# Designing a minibinder for a heavy metal-binding domain-containing protein

A tyrosine, offering both a ring to pack against and a hydroxyl for hydrogen bonding, lies among the strands that form the site on this target, an Enterococcaceae heavy metal-binding domain-containing protein. All structures and binding outcomes here come from computation, not measurement.

Target sequence: MNTEENINYKHGGDERINRIILSTGNVNKPYVVRDIVFATAKIEVNLFDPANNPNELLADVAYKLKETAYEYGANAVINCHFEHEHIGDNIFEIFAYGTVVQFTQSTIGG

Starting 86-residue minibinder: SERELLRYAERVLEAAEHARDGEIQALSRTLREIKKALESTSDSEVTFVIGAPGGRRGLLTMSRRRAQRVARSFADFIAAWLEANQ

The two are predicted to dock like this:
């Protein structure tokens, strides 16, 4: 149903960025909102190419969201939404957005 | 309809007016910018401001239909937050 976990890792990406949490809902941790982030990617659609993997395409866009969160020093992007559209001949756009949050719970008490 | 969406957004923003920085303010700010953009033109694409005052700021352009979906998503999240926080 919700497939955001399947796009939570980009092969070849920076591990620090890959570790940023991405959720399509809220989280049960206290946080402050840092910003709203948007990301998009356009690809040429070729359904006969066996290298085309919808999860990998989504992972690329998810990674862009997490890159921006990483620049904020944030822990997660929540309330994430992903949309797909054709915008011409065989050009496919993936559009995503979410809420960049930084958890406020101290790790010192741990 | 768009008119119904804009009325819903206004009610959610009014209900959220007491929110503090660092809670849902970025969402409320973004929703208000999208609402203003949709109200200011009937064009098939709209442009609105994103980012926090004093921080990174920019302009985002998207189709009118996408802007409506984004506005609905933010309004729904804010409404859920308000219910959870009374």
């Amino acid at each position: 149903m919700n497939t955001e976990e399947n796009i939570n890792y980009k092969h070849g990406g920076d591990e620090r960025i890959n570790r940023i949490i991405l959720s399509t809902g809220n989280v049960n941790k206290p946080y402050v909102v840092r910003d709203i982030v948007f990301a998009t990617a356009k690809i040429e659609v070729n359904l006969f190419d066996p290298a085309n993997n919808p999860n990998e395409l989504l992972a690329d866009v998810a990674y862009k969201l997490k890159e921006t969160a990483y620049e904020y020093g944030a822990n997660a992007v929540i309330n994430c939404h992903f949309e797909h559209e054709h915008i011409g001949d065989n050009i496919f756009e993936i559009f995503a957005y979410g809420t960049v949050v930084q958890f406020t719970q101290s790790t010192i008490g741990g | 309809s768009e008119r119904e969406l804009l009325r819903y957004a206004e009610r959610v923003l009014e209900a959220a007016e007491h929110a503090r920085d660092g809670e849902i303010q970025a969402l409320s700010r973004t929703l208000r910018e999208i609402k203003k953009a949709l109200e200011s033109t009937s064009d098939s694409e709209v442009t609105f401001v994103i980012g926090a005052p004093g921080g990174r700021r920019g302009l985002l352009t998207m189709s009118r239909r996408r802007a409506q979906r984004v506005a609905r998503s933010f309004a729904d999240f804010i409404a859920a937050w308000l219910e959870a926080n009374q």

That tyrosine is target Y97. The site also presents hydrophobic I36, F38 and F95 and acidic E83, E85 and E93. Below, residues belong to the binder unless marked as the target's. Each variant is made from and compared with the incumbent, the best design so far.

## Strand 1 and the loop before helix 2

G51 grazes target D35. If only improved binding earns a place, does G51H qualify?

Result: It doesn't; predicted binding goes down. H51 only brushes target D35, I36 and Y72. P53 gains packing on the target's helix, but F74 leaves target F38, possibly a poor trade.

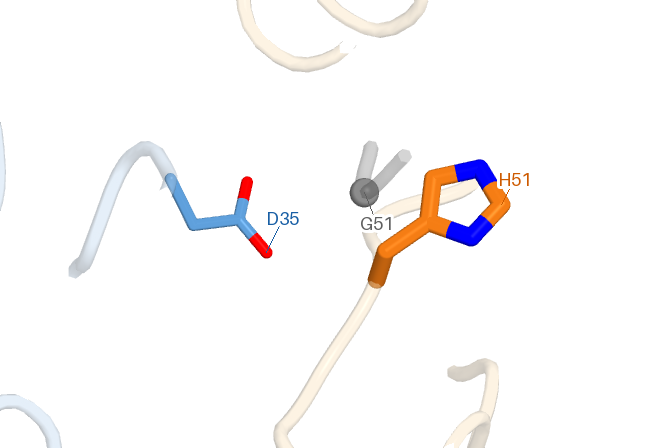
G51H beside target D35, with the old side chain gray, the new one orange and target residues blue. In every panel, a dashed line is a polar contact in that particular model; the description keeps to bonds found in a majority of the models.

G22 has no stable contact, while G51 skims target D35. Does G22F+G51H give better affinity than the incumbent has?

Result: No, far poorer predicted affinity. The binder cannot be placed reliably. Since G51H alone costs less, replacing the flexible loop glycine probably adds harm.

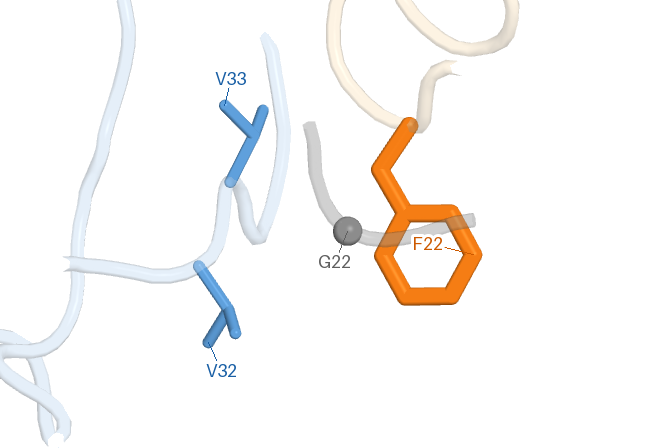
G22F with target V32 and V33.

## Helix 3 and the binder's strands

L59 makes no lasting contact; S73 packs against and hydrogen-bonds to target H81 and Y97. Does L59P+S73N reduce the binder's hold?

Result: No, the modelled hold becomes firmer, and both substitutions carry forward. N73 keeps the packing on target H81 and the bond to target Y97, while P59 has no steady partner. The binder shifts, bringing E23 to target Y31 and P53 to target V33 and R34. Repositioning may explain the gain, but neither substitution is tested alone.

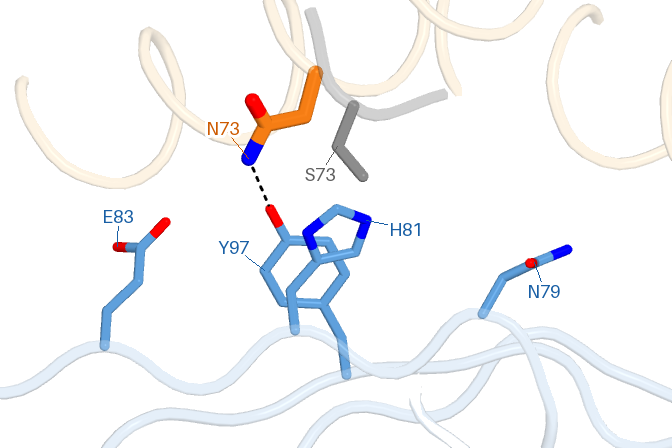
S73N with target N79, H81, E83 and Y97.

E23 hydrogen-bonds to target Y31 and T99, I50 rests on target I36 and F38, and R66 forms salt bridges with target E85 and E93. True or false: E23F+I50P+R66H would impair recognition?

Result: True, predicted recognition is severely impaired, and no dependable pose emerges. Proline may disrupt strand 1, though the loss of polar side chains could also contribute.

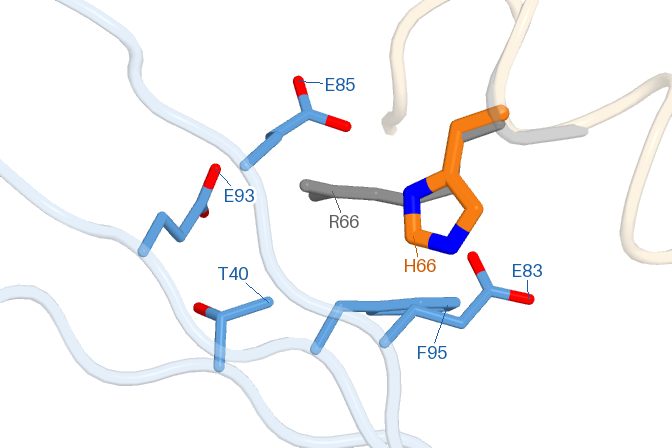
R66H, laid onto the earlier design's pose, with target T40, E83, E85, E93 and F95.

R57 pairs with target D35, and R66 with target E85 and E93. Is R57N+R66S worth pursuing?

Result: Not for binding, which is predicted to be about unchanged, so the incumbent stays. N57 hydrogen-bonds to target Y72 and the target I36 backbone, and S66 to target E93. These bonds, with a new salt bridge from E45 to target K42, may offset the lost charge pairs.

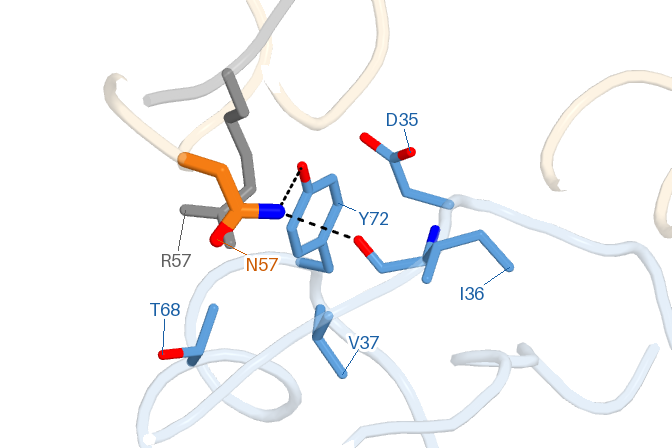
R57N, with the old binder laid onto the new pose, beside target D35, I36, V37, T68 and Y72.

## Helices 2 and 3 against the target's strands

A26 sits against target I36. Does A26T qualify as an improvement?

Result: It doesn't; computed binding falls. T26 touches target V33, D35 and I36, but P53 loses target V33 and R34. The branched side chain may crowd a spot suited to alanine.

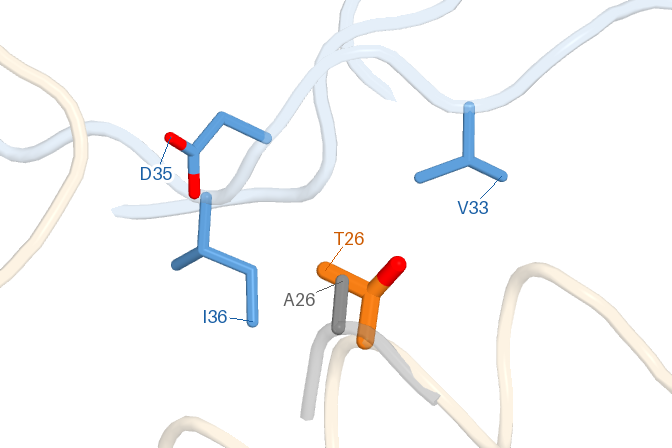
A26T with target V33, D35 and I36.

F74 leans on target Y97. Does F74M give better affinity?

Result: Yes, predicted affinity is better, and F74M is kept. M74 still meets target Y97. Meanwhile T30 reaches target F38, the A52 backbone bonds to target D35, and R66 regains a salt bridge with target E83. Flexible methionine may let the surrounding interface settle.

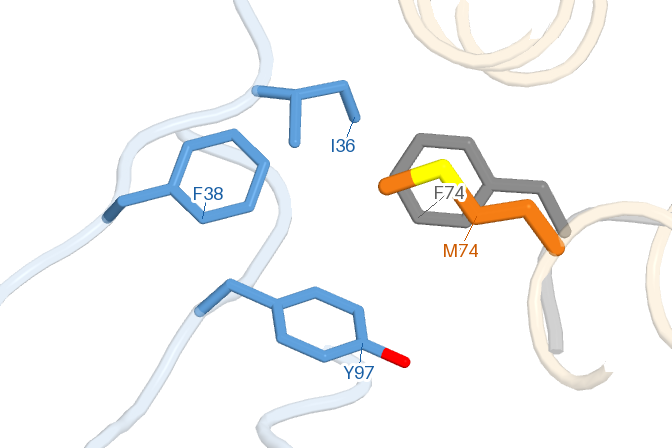
F74M with target I36, F38 and Y97.

E23 hydrogen-bonds to target N79 and T99, T30 touches target F38, and V70 lies against target F95 and Y97. Does E23Y+T30V+V70I loosen the hold?

Result: Yes, the predicted hold is greatly reduced. Y23 and I70 keep their predecessors' partners, V30 moves to target I36, and F77 leaves target N79. Added bulk may displace helix 3, but no single cause is isolated.

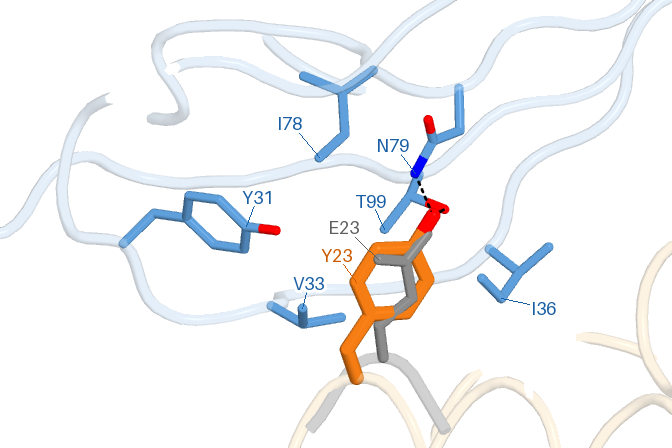
E23Y with target Y31, V33, I36, I78, N79 and T99.

G22 skims target V33, A26 contacts target I36, and F77 rests on target N79. Is it true that G22L+A26E+F77S would impair recognition?

Result: True, modelled recognition suffers. L22 finds no stable partner, E26 meets target V33, and S77 scarcely reaches target N79. Losing the ring, or placing an acid near target D35, could be responsible.

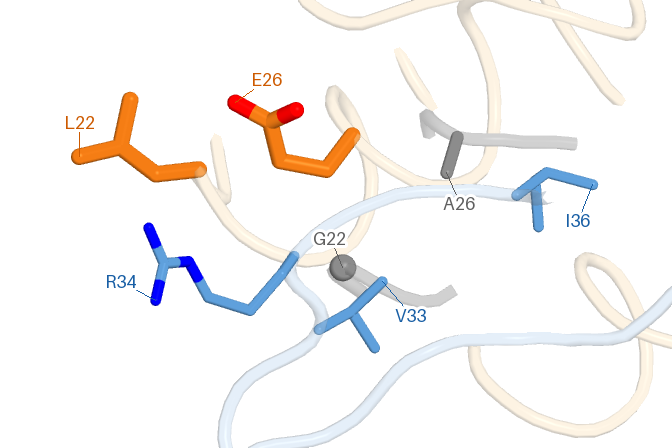
A26E and G22L with target V33, R34 and I36.

V70 nestles against target F95 and Y97. Is V70Y worth pursuing?

Result: No, it is predicted to bind far worse. Y70 touches target F38 and Y97, but M62 loses target F95, R66 loses target E93, and N73 loses its bond to target Y97. The ring seems too large for this space.

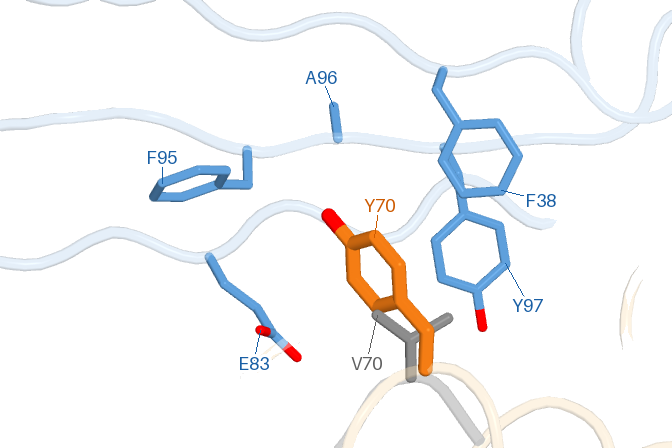
V70Y with target F38, E83, F95, A96 and Y97.

## The binder's strands and neighboring helices

L60 lies against target F38. With room only for stronger binders, does L60F qualify?

Result: It doesn't; expected binding drops. F60 keeps that partner, but I50 loses it, and the A52 backbone bond to target D35 disappears. The larger ring may push strand 1 aside.

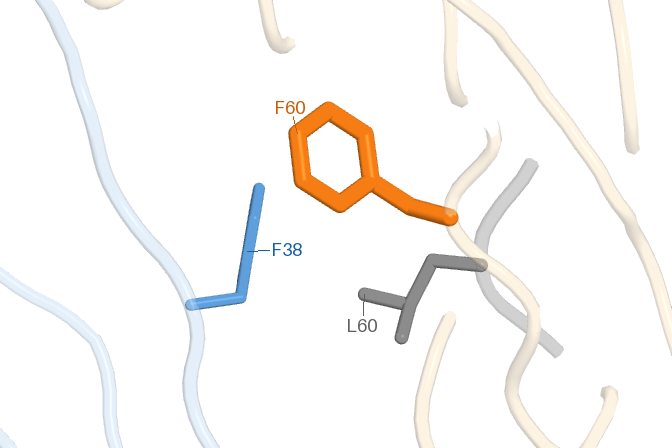
L60F with target F38.

R29 forms a salt bridge with target D35, F48 grazes target F38, and G51 brushes target D35 and Y72. Does R29N+F48T+G51N give better affinity?

Result: Yes, computed affinity improves, making this the incumbent. N29 and T48 make no steady contact, and N51 remains peripheral. The binder shifts: I24 and L27 gain target V33, A26 meets target D35, and E23 releases target N79 and T99. New helix 2 packing may outweigh the lost polar contacts, though credit belongs to the set.

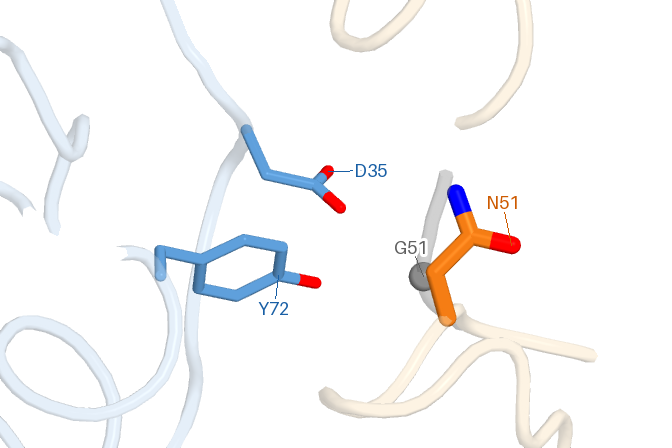
G51N with target D35 and Y72.

L27 spans target V33, D35, I36 and T99. Does L27V reduce the hold?

Result: Yes, the modelled hold weakens. V27 retains only target I36, and I24 loses target V33. Valine probably lacks the reach to cover this patch.

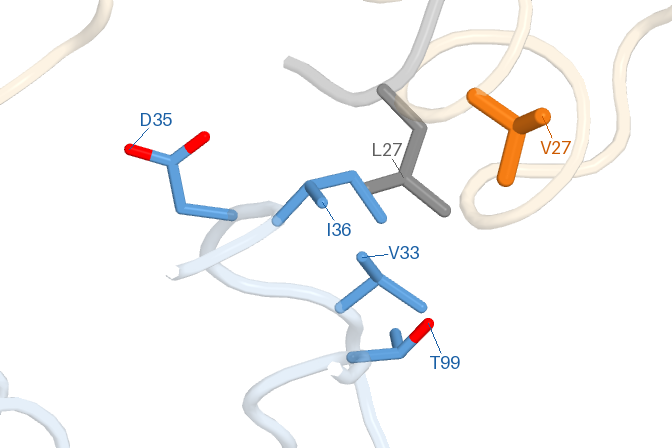
L27V with target V33, D35, I36 and T99.

I50 contacts target F38, L60 contacts target F38 and F95, and R66 pairs with target E83, E85 and E93. True or false: I50M+L60V+R66K would impair recognition?

Result: True, predicted recognition falls sharply. These substitutions preserve hydrophobicity or charge but alter shape, which may matter here. Without a reliable pose, contacts cannot explain the loss.

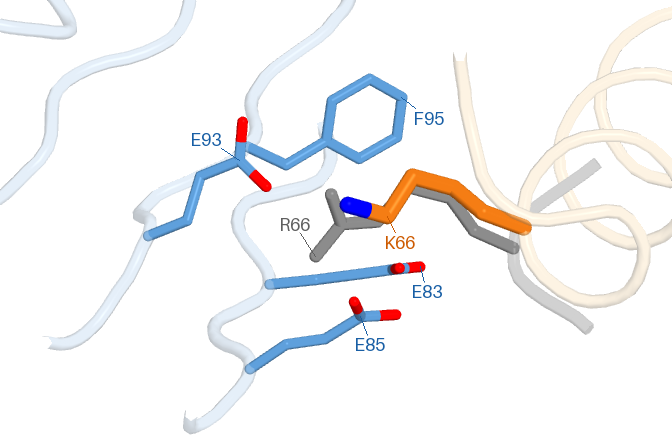
R66K with target E83, E85, E93 and F95.

A26 touches target D35, while L27 covers target V33, D35, I36 and T99. Is A26M+L27T worth pursuing?

Result: No, its computed binding is much worse. M26 spreads over target V33, D35 and I36, but T27 only grazes target I36. The binder shifts, and P53 leaves target T68 and E71. Bulk at 26 apparently cannot replace leucine's packing at 27.

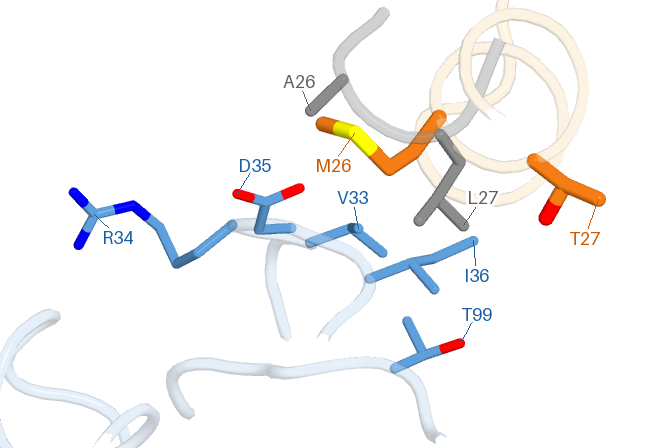
L27T and A26M with target V33, R34, D35, I36 and T99.

A52 brushes target Y72, L60 meets target F38 and F95, and F77 lies against target I78, N79 and T99. Does A52F+L60F+F77Y qualify as an improvement?

Result: It doesn't; predicted binding drops steeply. F52 skims target D35, F60 keeps only target F38, and Y77 hydrogen-bonds to target N79. The pose shifts, and helix 2 loses packing on target V33 and D35, a plausible cause. L60F is unfavorable alone in an earlier incumbent, but its share here is unknown.

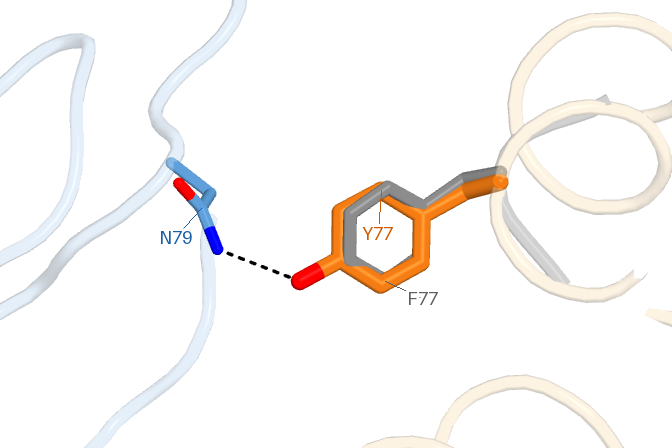
F77Y, with the old binder laid onto the new pose, beside target N79.

## The whole interface

The best design carries R29N+F48T+G51N+L59P+S73N+F74M. It has a confidently modelled interface and is predicted to bind far better than the start.

Final sequence: SERELLRYAERVLEAAEHARDGEIQALSNTLREIKKALESTSDSEVTTVINAPGGRRGPLTMSRRRAQRVARNMADFIAAWLEANQ

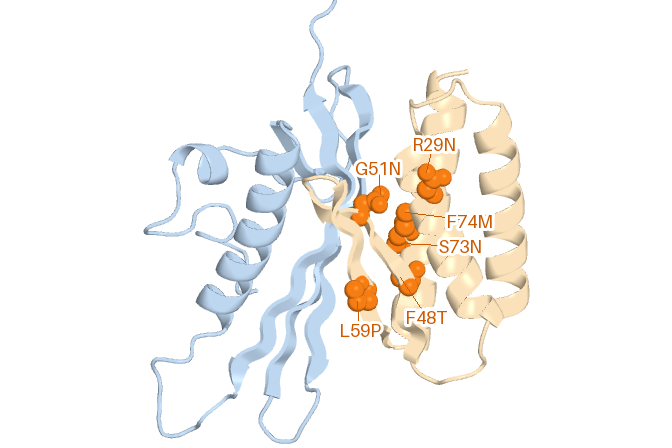
The final complex, with the target pale blue, the binder pale orange and side chains that differ from the start as orange spheres.

The predictions favor closely fitted hydrophobic side chains on the target's strands. On helix 2, that means small A26 beside L27, which reaches across target V33, D35, I36 and T99. I50, L60, M62 and compact V70 cover the aromatic patch of target F38, F95 and Y97. Flexible M74 meets target I36, aromatic F77 covers target I78, N79 and T99, and P53 rests on the target's helix.

Polar contacts complete the favored interface. N73 hydrogen-bonds to target H81 and Y97, while R66 and R69 pair with the target's glutamates, although R57N+R66S suggests that some salt bridges can be traded for other contacts.

The predictions disfavor aromatic rings at 60 and 70, larger residues at 26, shorter ones at 27 and histidine at 51. A substitution that adds contacts of its own can still cost its neighbors theirs, so each is best judged across the whole interface.